Reading an antibody's grip on a Lar-family restriction alleviation protein

What does the binder see when it looks at this target? It sees a greasy patch built from two strands and part of a helix, bordered by a flexible stretch near the start of the chain and by a loop rich in positive charge. The target is a restriction alleviation protein of the Lar family, and the binder is an antibody Fv, a heavy and a light variable domain. Structures and outcomes alike are computed: models generate the interfaces, and scoring them gives a predicted effect on binding, with nothing measured.

Target sequence: MNYEPVPQLKPCPFCGKTPMMKWSLDKPIIECANRKCEIQPSTFLHVTTDNARKLASIWNKRKEDE
Starting binder, heavy then light chain: VH: QVQLVQSGAEVKKPGASVKVSCKASGYKLRGAQIHWVRQAPGQGLEWIGEFLPGFRITNYNEKFKSKATMTVDTSTNTAYMELSSLRSEDTAVYYCASEWQVSRSDIDIYWGQGTLVTVSS VL: DIQMTQSPSSLSASVGDRVTITCSASSSDNIFYWYQQKPGKAPKLLIYDADILQSGVPSRFSGSGSGTDYTFTISSLQPEDIATYYCQQYLVPGSTFGQGTKVEIK

Computed backbone of the complex, before any changes:
Amino acid sequence: MNYEPVPQLKPCPFCGKTPMMKWSLDKPIIECANRKCEIQPSTFLHVTTDNARKLASIWNKRKEDE
Amino acid sequence: QVQLVQSGAEVKKPGASVKVSCKASGYKLRGAQIHWVRQAPGQGLEWIGEFLPGFRITNYNEKFKSKATMTVDTSTNTAYMELSSLRSEDTAVYYCASEWQVSRSDIDIYWGQGTLVTVSS
Amino acid sequence: DIQMTQSPSSLSASVGDRVTITCSASSSDNIFYWYQQKPGKAPKLLIYDADILQSGVPSRFSGSGSGTDYTFTISSLQPEDIATYYCQQYLVPGSTFGQGTKVEIK
């Protein structure tokens, strides 16, 4: 079984801290885990994929870079 | 009841390999984040690496990349760590620890009881 | 490449004394934990994310700090608090423990 390193994650666009890739309430997510972040964005409500690269690409997408 | 139970103590000669097991009960490792930590006699805690089995991701402390291999068998809910090319300085108690998200703001961390690996001639 | 400095390495105090342990990290992009370890036992989580007290942990234990500098306090040392205490930073992804602080009753 092939295991891969953690994909590169862009910082939280609101607080600048590195987000966490984890399982929360039985869902695979990326979220800002900084309790002092006023927004704490998360993929929780919309995106569900346990493919690490795909989930990372969704989190890393920045509208201003298009 | 959430529990991590590790395999028993091992005595090995230099150059050998050892595989330590960590069986979880009360939750599924697929949704967990698993850490391996070692503690040499009389010394502090040393992080070996982390494994996220649901994502099939590993992240090793650079010191241990060529020493340790972490795997999980989800059918038996058991994590494994294999140590290769053992040397006397690898003598330590090896712990597994599992981080489980209970809610968005709550995390539980559970520790195995430890596995002593002794490397001697 | 993250460095962690925990201080002091050991201390001896009387029952009822206030005990303070500090940790400094080389990076502010981290999540900070405090553990208690008694001889022959696995570490026990006391405080996560700098200041959140784990359920069932006595209120005499507390944590504070942000950025790179963190403090763990026992407000009134008790005999059962004899242990080694470790800070842990999790720099996502990756982790480092402090060197530990051995706490004894004199």

Binder residues carry H: or L:, numbered sequentially along each chain; residues without a prefix are the target's. At the start, H:F55 in the second heavy loop packs on M21, K22, W23, P28, D50, A52 and L55. Its neighbours run along Y3 to P7. H:R104 forms a salt bridge with E31, and L:D49 and L:D51 form salt bridges with R35. Each step tries one swap on the incumbent, the best design so far. Which swaps should replace it?

1. Begin in the third light-chain loop, where L:P93 packs on V6. How would you rate L:P93K as a modification to the binder's binding? Neutral, most likely, by prediction, so the incumbent stays. The lysine has no steady contact with the target. Nearby, L:I31 picks up M20 while L:V92 lets it go. The likely reading is that the proline's packing on V6 adds little here.

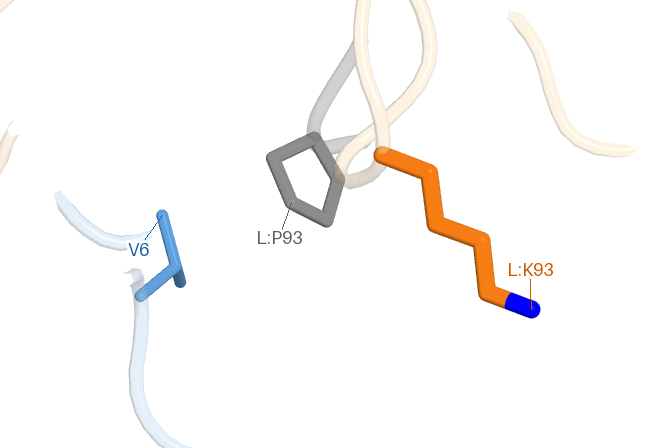
L:P93K, with the old side chain in gray, the new one in orange and the target's V6 in blue. The close-ups each come from a single predicted structure, whose polar contacts are dashed; the text goes by what most predictions agree on, which may be fewer bonds.

2. Now turn to H:F55, whose ring touches seven target residues. Does H:F55Y, which adds one hydroxyl to that ring, give better affinity than the incumbent has? No, far poorer affinity is predicted, and the incumbent stays. The model does not settle on a trustworthy placement for this variant, so there are no new contacts to read. A plausible inference is that a polar hydroxyl is unwelcome among so many greasy neighbours.

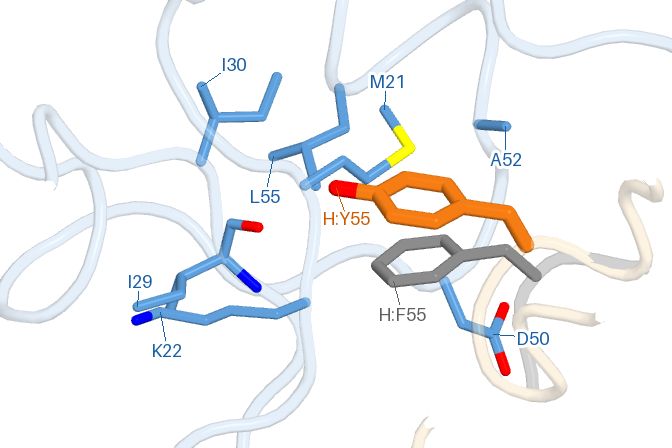
H:F55Y laid onto the earlier design's pose, near M21, K22, I29, I30, D50, A52 and L55.

3. In the second light-chain loop, L:D49 packs on R35, forms a salt bridge with it and adds a backbone hydrogen bond. How is the favourability of binding affected by L:D49R, which reverses the charge? It goes down, the prediction says, and the incumbent stays. The arginine still packs on R35 but now sits close to K22, another positive charge. H:R104 gains contacts with S24, L25 and F44, which evidently do not compensate. Repulsion between like charges, together with the lost salt bridge, is the likely cause.

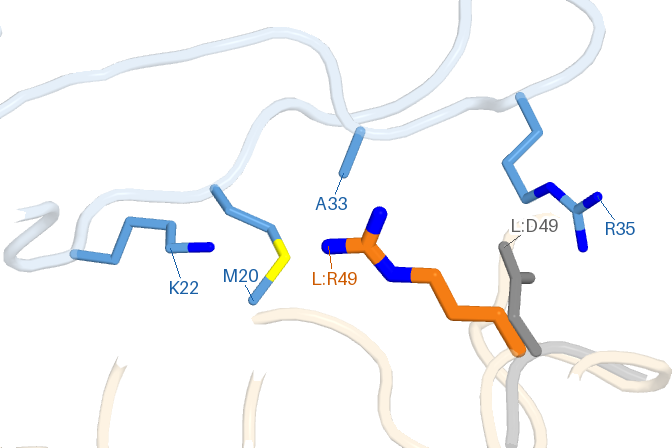
L:D49R, with the target's M20, K22, A33 and R35.

4. H:S103 lies in the third heavy loop and has no steady contact with the target. Rank H:S103N against the incumbent: which is predicted to bind more strongly? Neither; they look equivalent, and the incumbent stays. The asparagine makes no steady contact either. A somewhat larger polar side chain that still reaches nothing would be expected to change little.

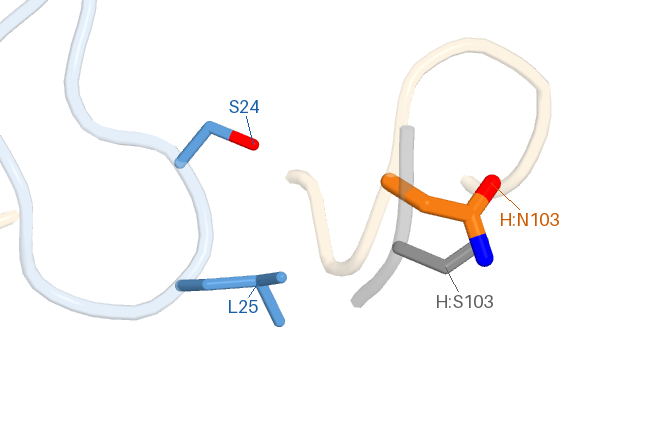
H:S103N, with the nearby target residues S24 and L25.

5. L:I52, in the second light-chain loop, packs on R35. How does L:I52P alter the interaction between binder and target? It is predicted to leave it essentially unaltered, and the incumbent stays. The proline packs on R35 as the isoleucine did. Both side chains are nonpolar, and either seems able to cover that part of the arginine.

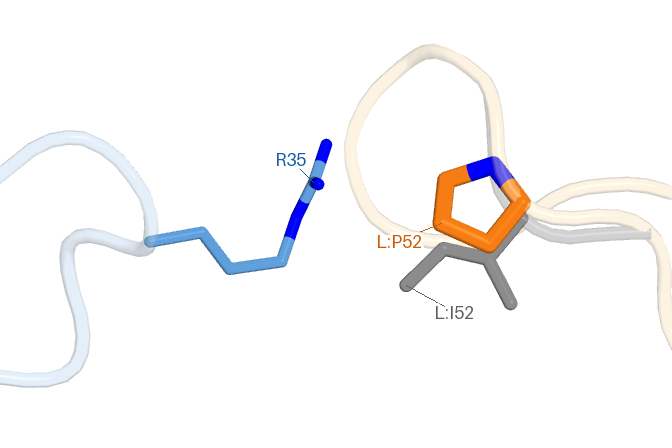
L:I52P beside the target's R35.

6. Back to H:F55 and its seven neighbours, this time with a small, branched side chain. How would you rate H:F55V? Harmful, most likely, so the incumbent keeps its phenylalanine. The valine still reaches P28, D50 and A52 but loses M21, K22, W23 and L55. Small gains elsewhere, such as H:L52 packing on K22, do not make up for it in the prediction. Valine is greasy but probably too small to fill the space the ring filled.

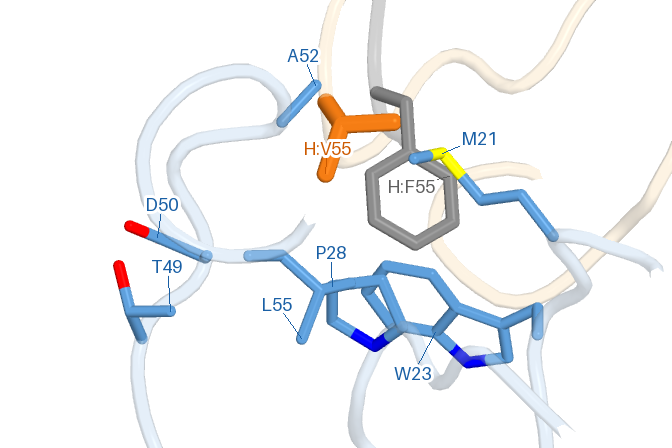
H:F55V, with the target's M21, W23, P28, T49, D50, A52 and L55.

7. Two positions along, H:I57 packs on V6, P7 and A52. Does H:I57V, a trim of a single carbon, give better affinity than the incumbent has? Yes, better affinity is predicted, and H:I57V is carried forward. The valine packs on P5 and V6, giving up P7 and A52, while H:T58 gains a backbone-to-backbone hydrogen bond with V6. That new bond may help, but the contacts alone do not settle why the smaller side chain wins.

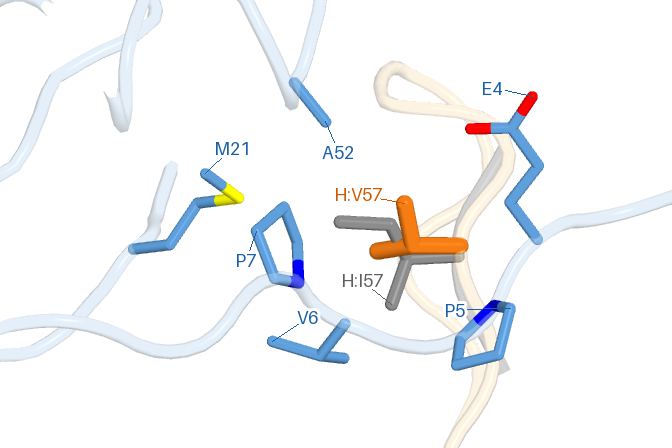
H:I57V, with the target's E4, P5, V6, P7, M21 and A52.

8. At the front of the same loop, H:F51 packs on Y3. How is the favourability of binding affected by H:F51P? It is predicted to go down, so the incumbent stays. The proline still packs on Y3, but the framework residue H:T71 no longer does. One likely reason is that proline offers Y3 less surface than an aromatic ring, and none of its aromatic character.

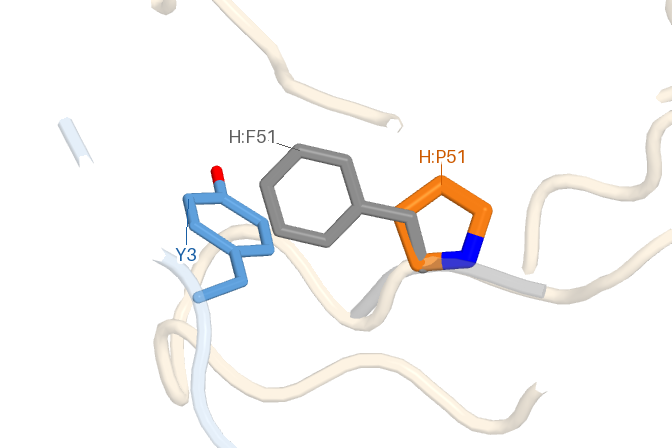
H:F51P beside the target's Y3.

9. In the first heavy loop, H:G31 has no side chain to offer and only grazes W23. Rank H:G31M against the incumbent: which is predicted to bind more strongly? The variant appears stronger, and H:G31M joins H:I57V in the incumbent. The methionine packs on W23 and D26, and the backbone of H:R30 gains a hydrogen bond to W23. A long, nonpolar side chain probably covers tryptophan surface that glycine left bare.

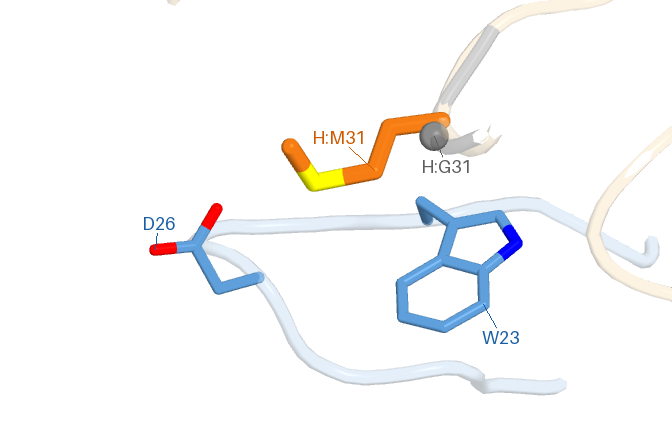
H:G31M, with the target's W23 and D26.

10. L:V92, in the third light-chain loop, packs on M20. How does L:V92N, greasy to polar, alter the interaction? It is predicted to be enhanced, and the swap is carried forward with the other two. The asparagine side chain hydrogen-bonds to the backbone of P7 and L9 and packs on L9, while its own backbone bonds to T18. L:D29 loses its side-chain hydrogen bonds to T18. The likely gain is a polar side chain that satisfies exposed backbone, something valine cannot do.

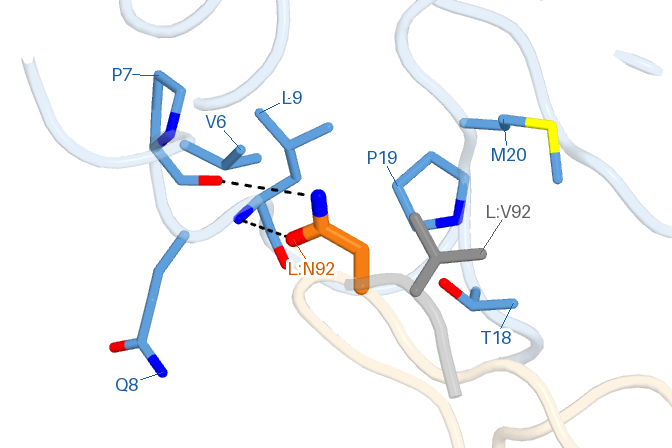
L:V92N, with the target's V6, P7, Q8, L9, T18, P19 and M20.

11. H:R30 began with a salt bridge to D50, but in the present incumbent it only brushes W23. How would you rate H:R30K, which keeps the positive charge? Neutral, most likely, and the incumbent stays. The lysine also just brushes W23, and H:R104 loses a backbone hydrogen bond to R35. With so little contact before or after, a small effect is unsurprising.

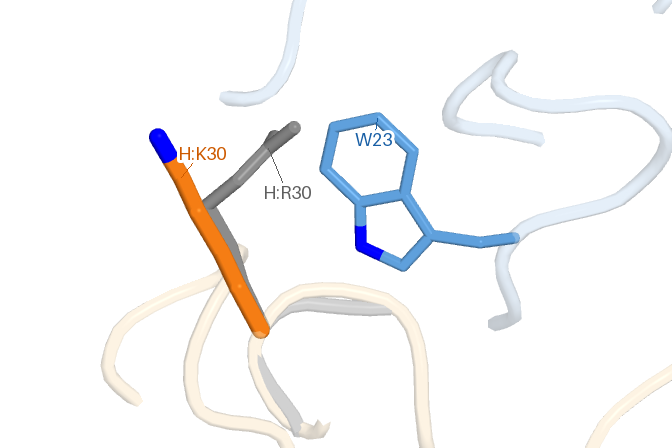
H:R30K near the target's W23.

12. H:S105, in the third heavy loop, makes a backbone hydrogen bond to R35. Does H:S105D, which places a negative charge near that arginine, give better affinity than the incumbent has? No, about equal affinity is predicted, and the incumbent stays. The aspartate scarcely meets R35, and the backbone bond is gone. L:D49 gains a salt bridge with K36 but stops packing on R35. These gains and losses may roughly cancel.

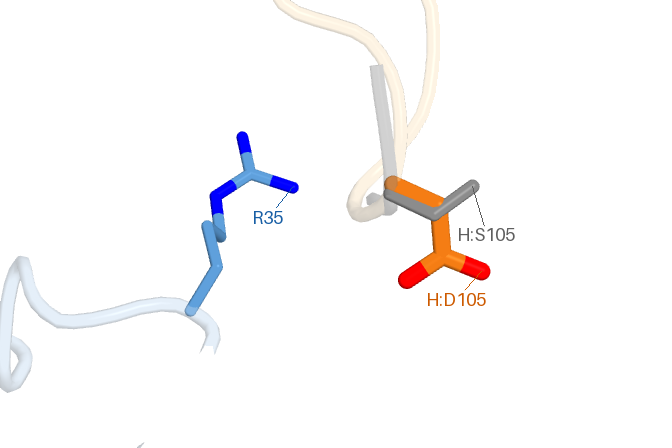
H:S105D near the target's R35.

13. Return to H:R30, still only grazing W23, and remove its charge altogether. How is the favourability of binding affected by H:R30I? It is predicted to be unaffected, and the incumbent stays. The isoleucine touches W23 as lightly as the arginine did. Charged or greasy, the side chain here seems to matter little in this incumbent.

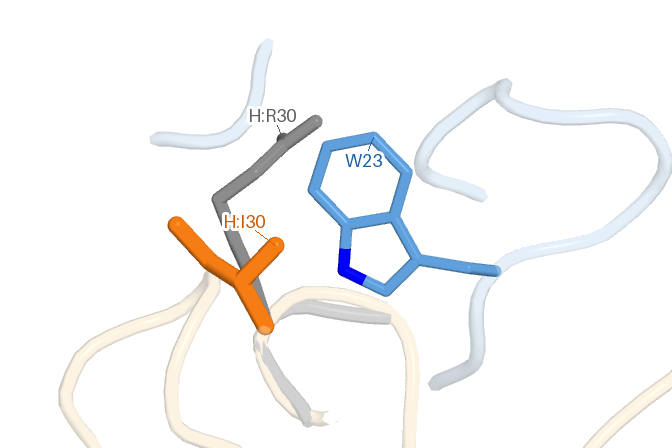
H:R30I near the target's W23.

14. L:Y90, in the third light-chain loop, packs on T18 and M20. Rank L:Y90F, which removes only the hydroxyl, against the incumbent: which is predicted to bind more strongly? The reference does, so the tyrosine stays. The phenylalanine loses M20 and hardly meets T18, and H:R104 loses contacts with S24 and L25. The lost packing probably contributes. No hydrogen bond from the tyrosine was seen, so the contacts do not show what its hydroxyl was doing.

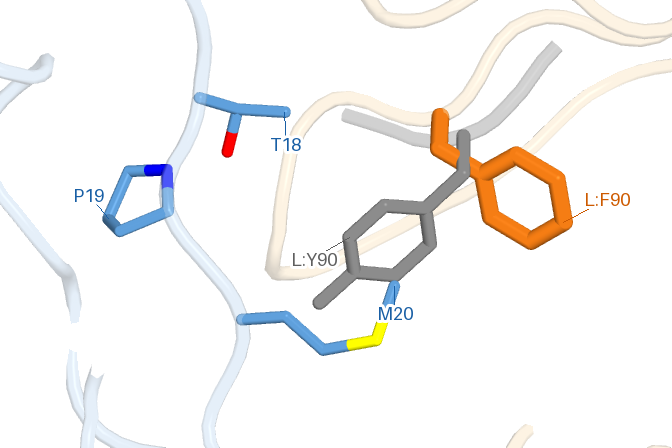
L:Y90F, with the target's T18, P19 and M20.

15. Once more to H:F55, with the same seven neighbours. How does H:F55M, long and greasy but not aromatic, alter the interaction? It is predicted to be greatly diminished, and the incumbent stays. The methionine keeps M21, W23, P28 and A52 but loses K22, D50 and L55, and L:N92 loses its bond to the backbone of P7. A flexible chain is probably a poor stand-in for the ring, though the contacts alone do not explain so large a drop.

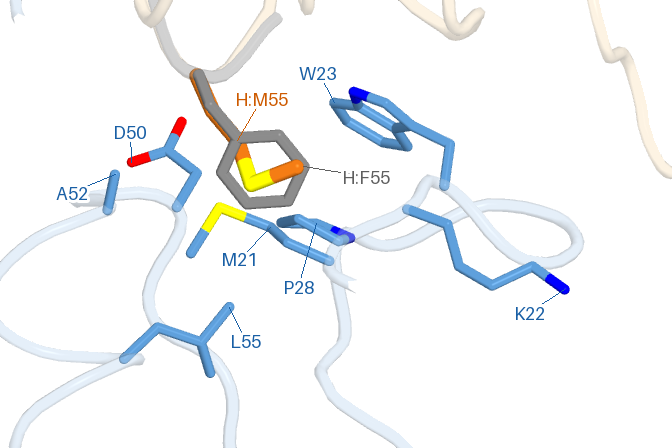
H:F55M, with the target's M21, K22, W23, P28, D50, A52 and L55.

The overall best is therefore the incumbent carrying H:I57V, H:G31M and L:V92N, predicted to be far better than the start.

Final binder, heavy then light chain: VH: QVQLVQSGAEVKKPGASVKVSCKASGYKLRMAQIHWVRQAPGQGLEWIGEFLPGFRVTNYNEKFKSKATMTVDTSTNTAYMELSSLRSEDTAVYYCASEWQVSRSDIDIYWGQGTLVTVSS VL: DIQMTQSPSSLSASVGDRVTITCSASSSDNIFYWYQQKPGKAPKLLIYDADILQSGVPSRFSGSGSGTDYTFTISSLQPEDIATYYCQQYLNPGSTFGQGTKVEIK

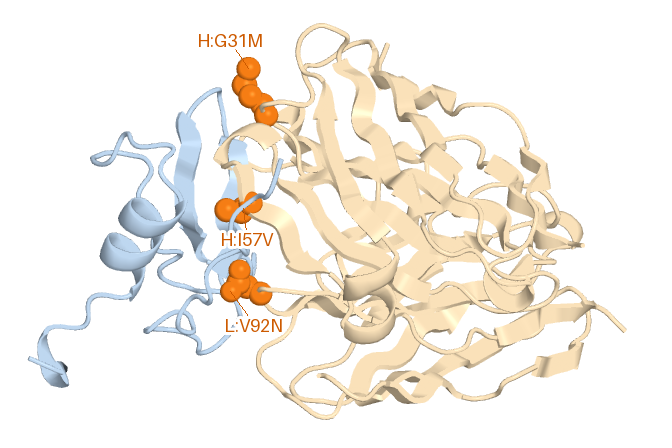
The final complex, target in pale blue and binder in pale orange, with the side chains that differ from the start as orange spheres.

What, then, does this target want from a binder? The predictions favor a phenylalanine at H:55, set against M21, W23, P28, A52 and L55. Tyrosine, valine and methionine all fall short there, so avoid adding polarity, shrinking the side chain or giving up the ring. They favor a long, nonpolar side chain at H:31 to cover W23, and an aromatic one at H:51 facing Y3, where proline does worse. At H:57 valine is preferred to isoleucine, for reasons the contacts leave open.

On the light chain, they favor asparagine at L:92, where it can bond to the backbone of P7 and L9, and tyrosine rather than phenylalanine at L:90. Near K22, R35 and K36, keep the negative charge at L:49 and avoid a positive one. More negative charge is not automatically better, since aspartate at H:105 brings no predicted gain.

Other positions look tolerant of the swaps tried: H:30, H:103, L:52 and L:93. They are reasonable places to change a residue for other purposes, though two of them, L:52 and L:93, were tested only on the starting design, as was H:103, and might behave differently in the final one.